Nanobody variants against the Atu4866 domain-containing protein: a design review

The target was the Atu4866 domain-containing protein from Actinoplanes, possibly one domain of it: MRFHRHVDTTDLDAAGVPVGPWLSADGTVRLDIKTDGTYVGKVLGRKRPARGTYHLEDGVLTLDDDSGLHTPVTVRGDALEMAGHRLGRVAL
The starting nanobody, like the target, is numbered sequentially along the chain shown: EVQLVESGGGLVQPGGSLRLSCAASGRTDGIISLAWFRQAPGQEREFVAGITLRGGTTLYADSVRGRFTNSRDNSKNTLYLQMNSLRAEDTAVYYCAAIYDEYDSDTGYGYLSAYWGQGTLVTVSS

Structure prediction before any mutation:
């Protein structure tokens, strides 16, 4: 097959999961979606991060917090929408 | 302790330009991003522009996109905000913020914290 260079830090994985680091427009919410099926979320002013797993079902990504809360995430082009925040992909 | 010193505020006509500076000194080794916020009289403090220190990703509030440019000078540890095409609605006290990802040994987790400068006044008036 043709030589092909696709790997960079902004690619979605093969299942359409938006892996990588994301940051809200005001810099106060950070979301790391990891390839191992876990995530970490941090909010400015809160000392305990949100942590858990995620799943994709019927095209809907859901963050499953270790506390039992479930947060839907909408992928809109190069942005995510989650809990009233619009997040853009960043390089870290 | 980090110290943040803003400068460059002043009085300018609509359509004019200003360049704000924020000099960071002291404990700078934990900063993950530098940002500008502003607060107009009777309003809540709002985000203006930010830059991540690793990767250099810039973020802008929609109200300033295309008019303001955030940049930094690593050799002087200084954040700049170039403000062009200024409007009366840009009148505010502008604050520099350093955002840290700090470790809390009691919980074993990282968390975000912010340290603020004292602010510099920008007035846009005919």
């Amino acid at each position: 097959m043709r030589f092909h260079r696709h790997v960079d830090t902004t690619d979605l994985d093969a299942a359409g999961v938006p892996v990588g680091p994301w940051l809200s427009a005001d810099g106060t919410v950070r979301l790391d979606i990891k390839t191992d099926g876990t995530y970490v979320g941090k909010v400015l002013g809160r000392k305990r991060p949100a942590r858990g797993t995620y799943h994709l079902e019927d095209g809907v990504l859901t963050l499953d917090d270790d506390s039992g809360l479930h947060t839907p995430v909408t992928v809109r082009g190069d942005a995510l929408e989650m809990a009233g925040h619009r997040l853009g992909r960043v390089a870290l | 302790e980090v110290q943040l010193v803003e400068s460059g505020g002043g009085l300018v006509q609509p359509g004019g330009s200003l360049r704000l500076s924020c000099a960071a000194s002291g404990r700078t080794d934990g900063i993950i991003s530098l940002a500008w916020f502003r607060q107009a009289p009777g309003q809540e403090r709002e985000f203006v522009a930010g830059i991540t220190l690793r990767g250099g990703t810039t973020l802008y509030a929609d109200s300033v996109r295309g008019r303001f440019t955030n940049s930094r000078d690593n050799s002087k540890n200084t954040l700049y905000l170039q403000m062009n095409s200024l409007r009366a609605e840009d009148t505010a006290v502008y604050y520099c913020a350093a955002i840290y990802d700090e470790y809390d040994s009691d919980t074993g987790y990282g968390y975000l914290s912010a340290y603020w400068g004292q602010g510099t006044l920008v007035t846009v008036s005919s």
The structures and binding effects described here, however plausible, were all computed and none was measured.

The first variant carried R54S in CDR2 and D101N in CDR3. Summary for the pair: a large predicted setback, so the starting design stayed the current lead. In that lead, the binder's D101 formed salt bridges with the target's R30 and K42, while R54 only grazed A91 and L92. The variant had no trustworthy modelled placement, so its contacts cannot be read. Asparagine has no charge to offer R30 and K42, which may have mattered, but the pair cannot be separated.

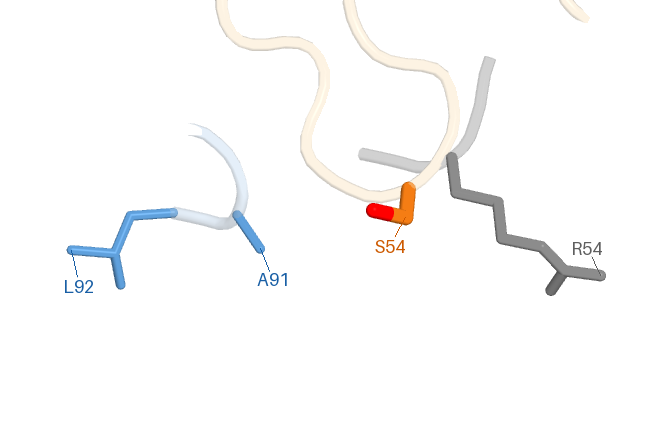
Close-up of R54S beside the target's A91 and L92, with the old side chain gray, the new one orange and the target's residues blue. Each close-up shows one of several predicted models, with close polar atoms joined by dashes; a bond that most other predictions lack is treated as absent in the text.

The next variant combined I99T and G110S, both in CDR3. For the binder in complex with the target, it was predicted to be an affinity-enhancing change, and it became the current lead. I99 had only skimmed the target's G27; T99 sat firmly against it, and its side chain hydrogen-bonded to G27's backbone. Threonine's hydroxyl makes that bond possible where isoleucine has none, a likely contributor. S110 still brushed K42 and K47 but no longer P49. Elsewhere, the binder's F37 reached D26, and T52's side chain bonded to the backbone of R89.

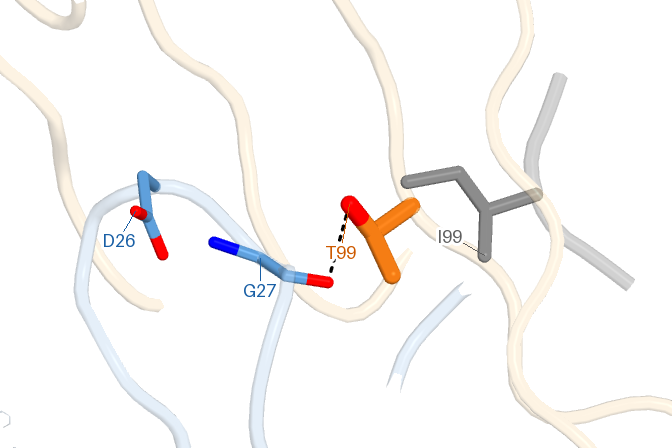
Close-up of I99T with the target's D26 and G27.

S110D and Y111F, neighbors in CDR3, were tried together. The binder was likely looser than the current lead, by the model's estimate, and the lead stood. D110 lightly touched the target's K42, K47 and P49 but made no salt bridge, and F111 rested on K47 much as Y111 had. The binder's T52 lost its bond to R89, and D101 lost its packing against R30. Those losses may explain part of the result; the contacts at the two edited positions do not.

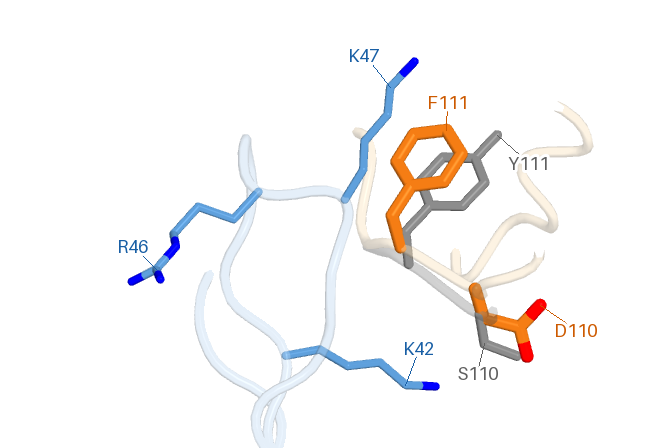
Close-up of S110D and Y111F with the target's K42, R46 and K47.

I32L, in CDR1, was a replacement on its own. Per the model, it probably boosted affinity for the target, and it was carried forward as the current lead. Both the old and the new side chain lay against the target's L23. With leucine in place, the binder's L112 also reached L23, while F47 gave up its contact with A25. The two side chains are equally greasy and equal in size, so the difference may lie in their shape; the contacts say little more.

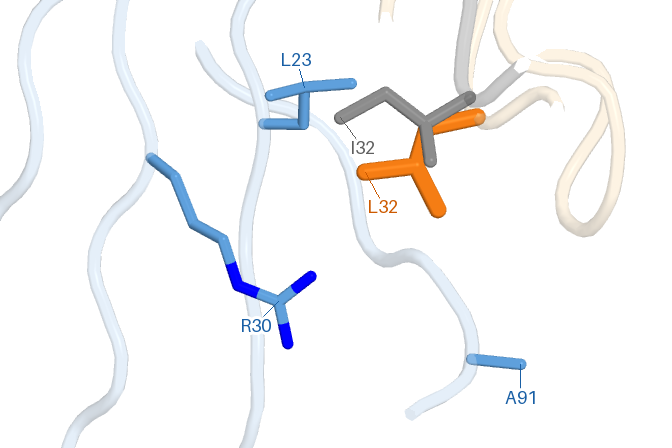
Close-up of I32L with the target's L23, R30 and A91.

L112E, in CDR3, was also made alone. Summary for L112E: a large predicted setback, leaving the current lead in place. L112 had covered a broad patch of the target: L23, T28, V29, R30, K42, V43 and L44. With glutamate there, the model gave no placement worth trusting. A charged side chain is probably costly among L23, V29, V43 and L44, even with R30 and K42 close by.

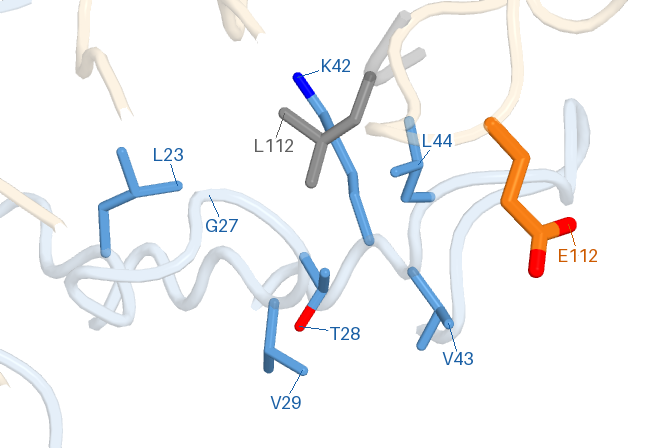
Close-up of L112E, laid onto the earlier design's pose, with the target's L23, G27, T28, V29, K42, V43 and L44.

T57F, in CDR2, came next as a single replacement. For the binder in complex with the target, it was predicted to be an affinity-enhancing change, and it became the current lead. T57 had met only the target's G88. F57 spread over A25, A79, R86, L87 and G88, and the binder's T52 gained contact with L23 while L112 lost its own. The larger aromatic surface probably explains the gain.

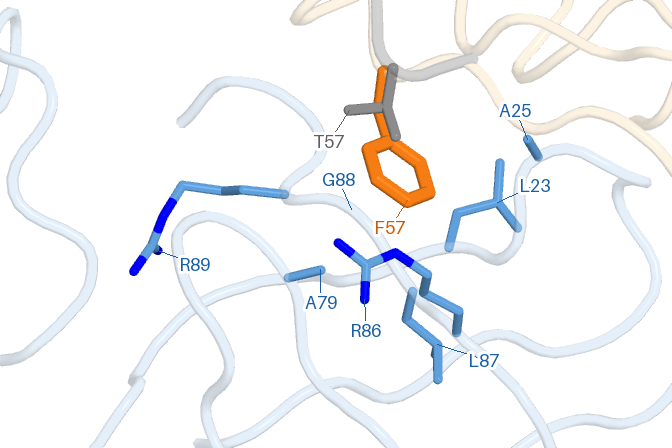
Close-up of T57F with the target's L23, A25, A79, R86, L87, G88 and R89.

A35V in CDR1 was paired with D104E in CDR3. The binder was likely far looser than the current lead, in the model's view, and the lead was kept. V35 still touched the target's D26, but E104 merely skirted K47, where D104 had made a salt bridge. The binder also lost R54's contact with A91, T99's bond to G27 and Y109's contact with R51, while S110 gained a hydrogen bond to K42. Valine's extra bulk may have disturbed the fit, though the glutamate could equally be responsible.

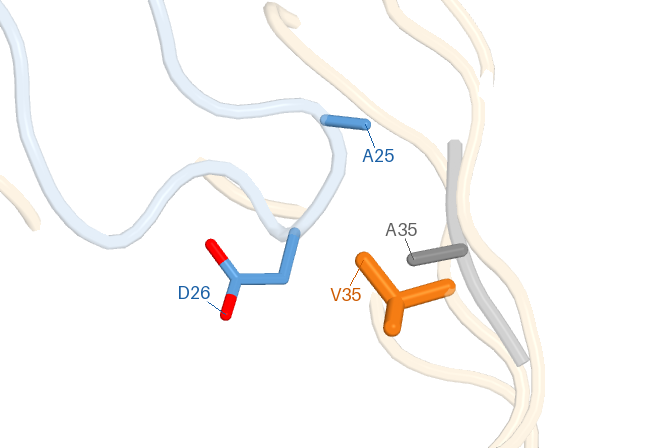
Close-up of A35V with the target's A25 and D26.

G50P in CDR2 and T99V in CDR3 were combined. Per the model, the pair probably lowered affinity for the target, and the current lead did not change. P50 grazed the target's A25 just as G50 had. V99 stayed against G27 but lost the hydrogen bond, as valine has no hydroxyl, and this may be part of the cause. The binder's T52 also left L23, while F47 gained A25 and L53 gained G88.

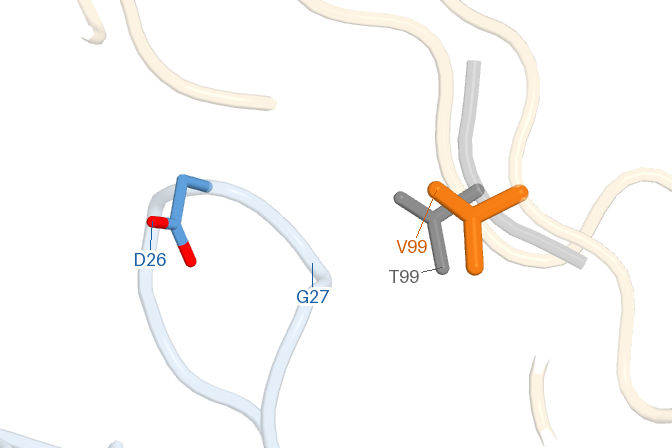
Close-up of T99V with the target's D26 and G27.

S110V, in CDR3, was tested alone. Summary for S110V: a predicted setback, with the current lead retained. S110 had lightly touched the target's K42 and K47; V110 touched only K42. Three binder contacts elsewhere also went: L32 with L23, Y109 with R51 and L112 with T28. A greasy, branched side chain probably gains little beside charged lysines.

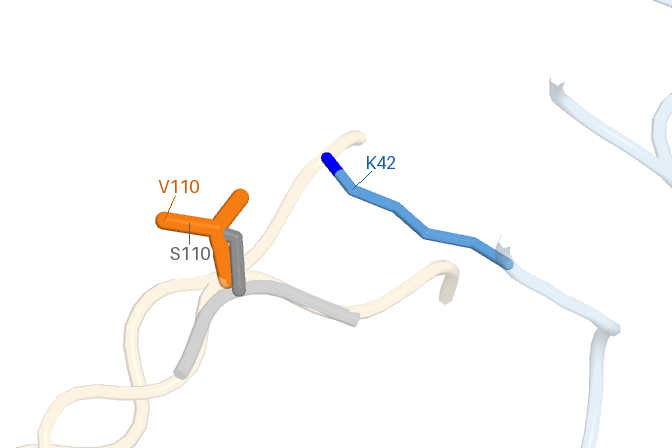
Close-up of S110V with the target's K42.

T52V in CDR2 was joined by D104E and L112V in CDR3. For the binder in complex with the target, this was predicted to be an affinity-reducing change, and the current lead stayed. V52 kept the target's L23 and added V90, and E104 held the salt bridge with K47. V112 kept K42, V43 and L44 but lost T28, V29 and R30, as might be expected of a smaller side chain. T99's bond to G27 and Y109's contact with R51 also disappeared. New hydrogen bonds, from S110 to K42 and between the backbones of R54 and A91, did not make up the difference.

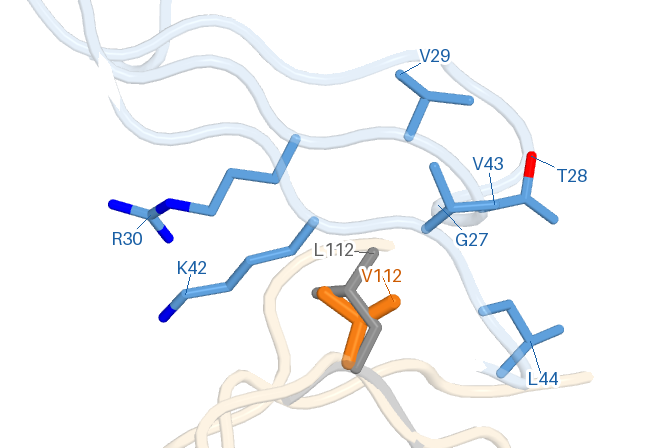
Close-up of L112V with the target's G27, T28, V29, R30, K42, V43 and L44.

S113M, in CDR3, was a lone replacement. The binder was likely on par with the current lead, according to the model, and the lead was left unchanged. Serine and methionine alike only brushed the target's L44, so this position probably lies at the margin of the interface. A backbone-to-backbone hydrogen bond appeared between the binder's R54 and the target's A91, without a clear predicted benefit.

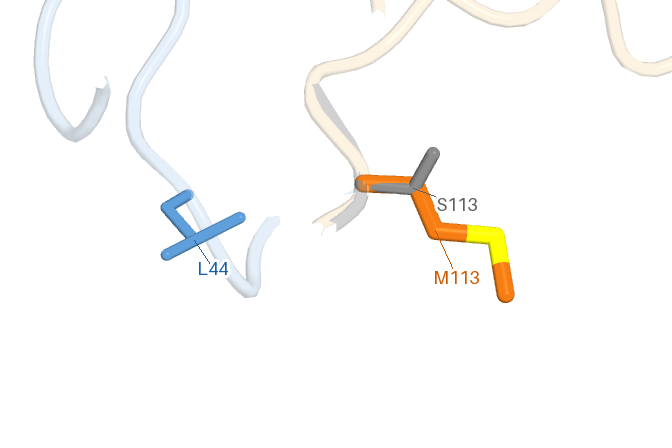
Close-up of S113M with the target's L44.

A35M in CDR1 was combined with T99F and Y109F in CDR3. Per the model, the trio probably lowered affinity for the target by a wide margin, and the current lead held. M35 lost D26 and only skimmed the target's L23, S24, A25 and G27. F99 gained T28 and L44 but lost the bond to G27's backbone, while F109 kept all of Y109's contacts with R48, P49 and R51. The binder's L32 and T52 both left L23, and F57 left A79. The bulk added at 35 and 99 may have pushed these neighbors out of place.

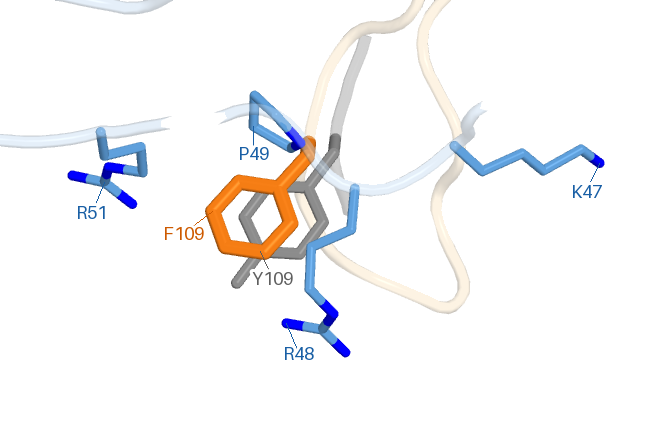
Close-up of Y109F with the target's K47, R48, P49 and R51.

S33A in CDR1 and T99I in CDR3 were made together. Summary for the pair: a predicted setback, and the current lead remained. A33 kept faint contact with the target's L23 and A25 but lost D26 and G27. I99 still rested on G27, without the hydrogen bond; losing threonine's hydroxyl is again a plausible factor. L112 regained L23, which was evidently not enough.

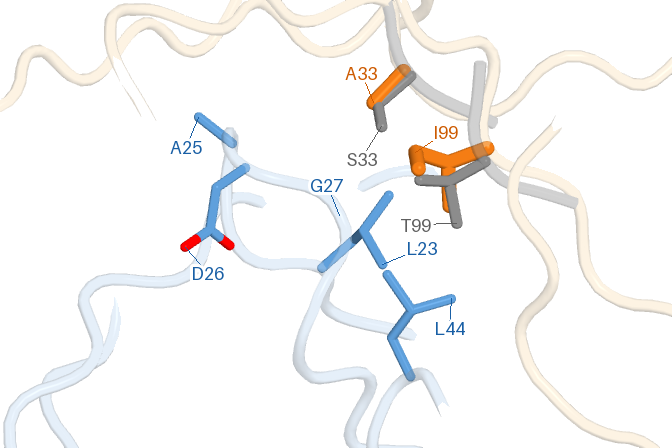
Close-up of S33A and T99I with the target's L23, A25, D26, G27 and L44.

L34F in CDR1 was combined with L112I and S113P in CDR3. For the binder in complex with the target, this was predicted to be a strongly affinity-reducing change, and the current lead was kept. Before the change, L112 covered the target from T28 to R30 and from K42 to L44, while L34 and S113 made only slight contact with A25 and L44. No reliable placement emerged afterward. Proline restricts the backbone and may have disturbed the loop, but none of the three can be singled out.

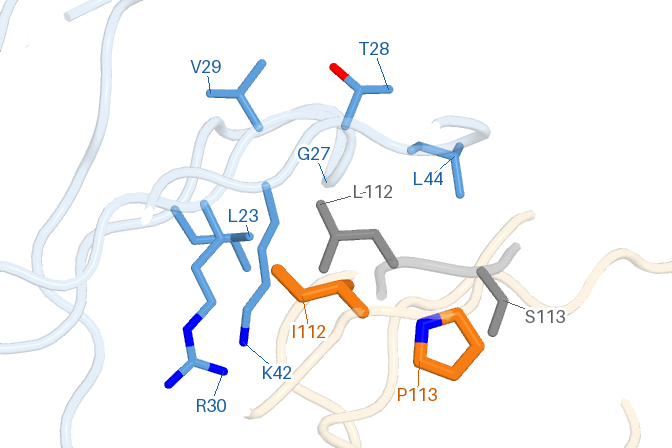
Close-up of L112I and S113P with the target's L23, G27, T28, V29, R30, K42 and L44.

G50K, in CDR2, was made by itself. The binder was likely far looser than the current lead, as modelled, and the lead was unaffected. G50 had just touched the target's A25, and the lysine variant gave no dependable placement. A long, charged side chain probably does not fit where glycine had none.

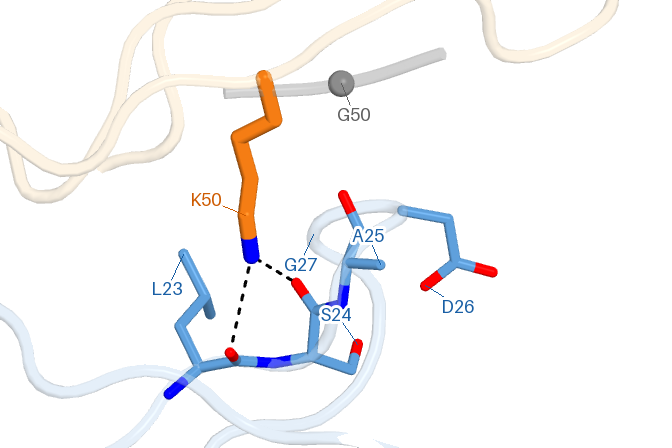
Close-up of G50K with the target's L23, S24, A25, D26 and G27.

Y109D, in CDR3, was another single replacement. Per the model, it probably did not alter affinity for the target, and the current lead kept its tyrosine. Y109 had rested on the target's R48, P49 and R51. D109 kept P49 and formed a salt bridge with R51, and the binder's S110 gained a hydrogen bond to K42. The new charge pairing may have offset the lost aromatic surface.

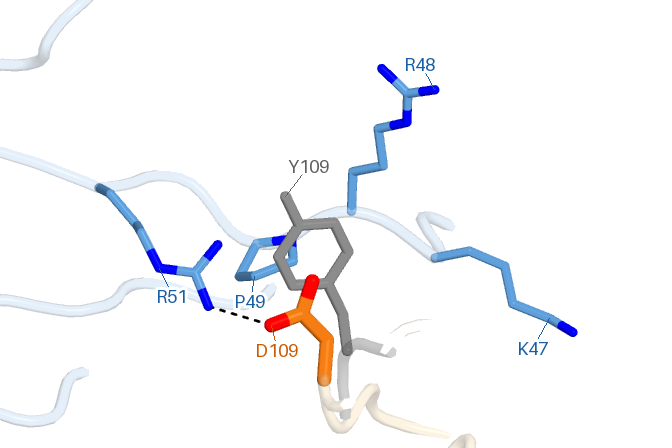
Close-up of Y109D with the target's K47, R48, P49 and R51.

F57T in CDR2 and T99I in CDR3 together restored the starting residues at both positions. Summary for the pair: a large predicted setback, with no change to the current lead. T57 barely met the target's R89, where F57 had covered five residues. I99 skimmed G27 and L44 without T99's hydrogen bond, and the binder's T52 lost L23. The lost aromatic surface probably contributed, though its share cannot be measured here.

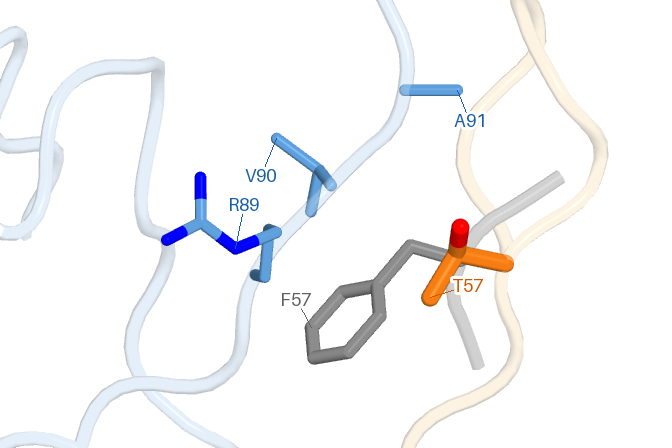
Close-up of F57T, with the old binder laid onto the new pose, and the target's R89, V90 and A91.

G55P and L59Q in CDR2 were combined with S110G in CDR3. For the binder in complex with the target, this was predicted to be an affinity-enhancing change, and it became the current lead. Direct contacts hardly moved: P55 lightly touched the target's R89, V90 and A91, Q59 touched A25 and R86 as L59 had, and G110 touched only K42. Two backbone-to-backbone hydrogen bonds appeared, from the binder's I51 to A25 and from R54 to A91. Proline's stiffness may have steadied CDR2, but the three replacements were never separated.

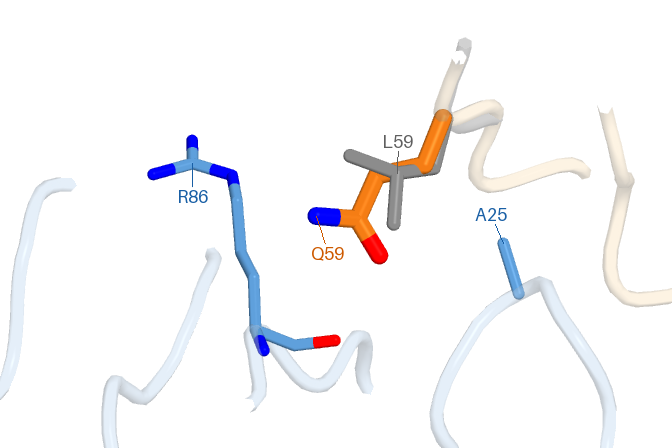
Close-up of L59Q with the target's A25 and R86.

A114M, in CDR3, was made alone. The binder was likely on par with the current lead, by the model's reckoning, and the lead kept its alanine. Both side chains rested on the target's L44. The longer one brought no new contact, and the backbone bond between the binder's I51 and the target's A25 was lost. That modest exchange fits a neutral prediction.

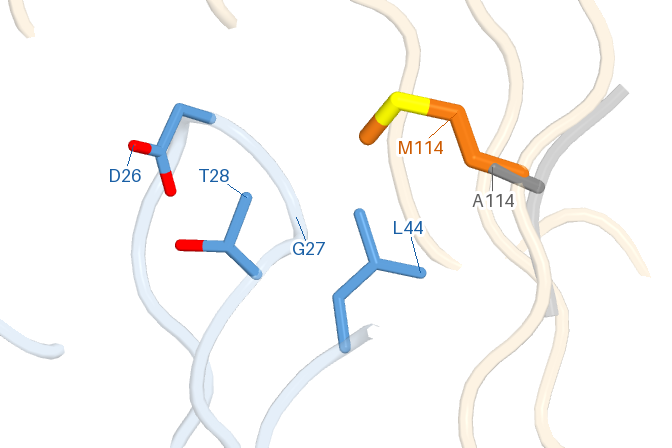
Close-up of A114M with the target's D26, G27, T28 and L44.

The best design overall was therefore the G55P, L59Q and S110G variant, predicted to bind far better than the start. It also carried I32L, T57F and I99T, and had returned to the original glycine at 110: EVQLVESGGGLVQPGGSLRLSCAASGRTDGILSLAWFRQAPGQEREFVAGITLRPGFTQYADSVRGRFTNSRDNSKNTLYLQMNSLRAEDTAVYYCAATYDEYDSDTGYGYLSAYWGQGTLVTVSS

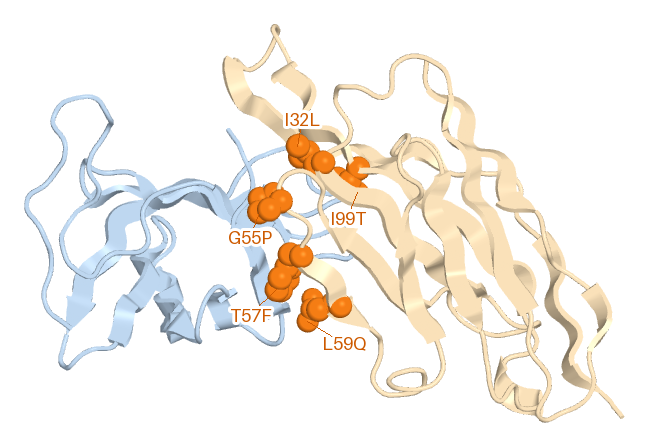
The whole final complex, with the target pale blue, the binder pale orange and the side chains that differ from the start shown as orange spheres.

For this target, the predictions favor a greasy CDR3 residue at 112, facing T28 to R30 and K42 to L44. Leucine served best: glutamate alone was strongly disfavored, and valine and isoleucine appeared only in losing combinations. They also favor a large aromatic at 57, over A25, A79 and R86 to G88, and leucine at 32, against L23.

Position 99 appears to want a small side chain with a hydroxyl, to bond to G27's backbone. Valine, isoleucine and phenylalanine all fared worse there, though always alongside other replacements. An acid at 101 suits R30 and K42, but its loss was tested only together with R54S.

Glycine at 50 is best left alone, since lysine was strongly disfavored and proline lost in company. Alanine at 35 also looks worth keeping, with the caution that larger residues were never tried there alone. At 110, valine was disfavored, while the choice between serine and glycine remains unresolved. Positions 109, 113 and 114 look more forgiving, having accepted aspartate, methionine and methionine respectively without a clear predicted change. The benefit of proline at 55 and glutamine at 59 is known only for the two together, with glycine at 110.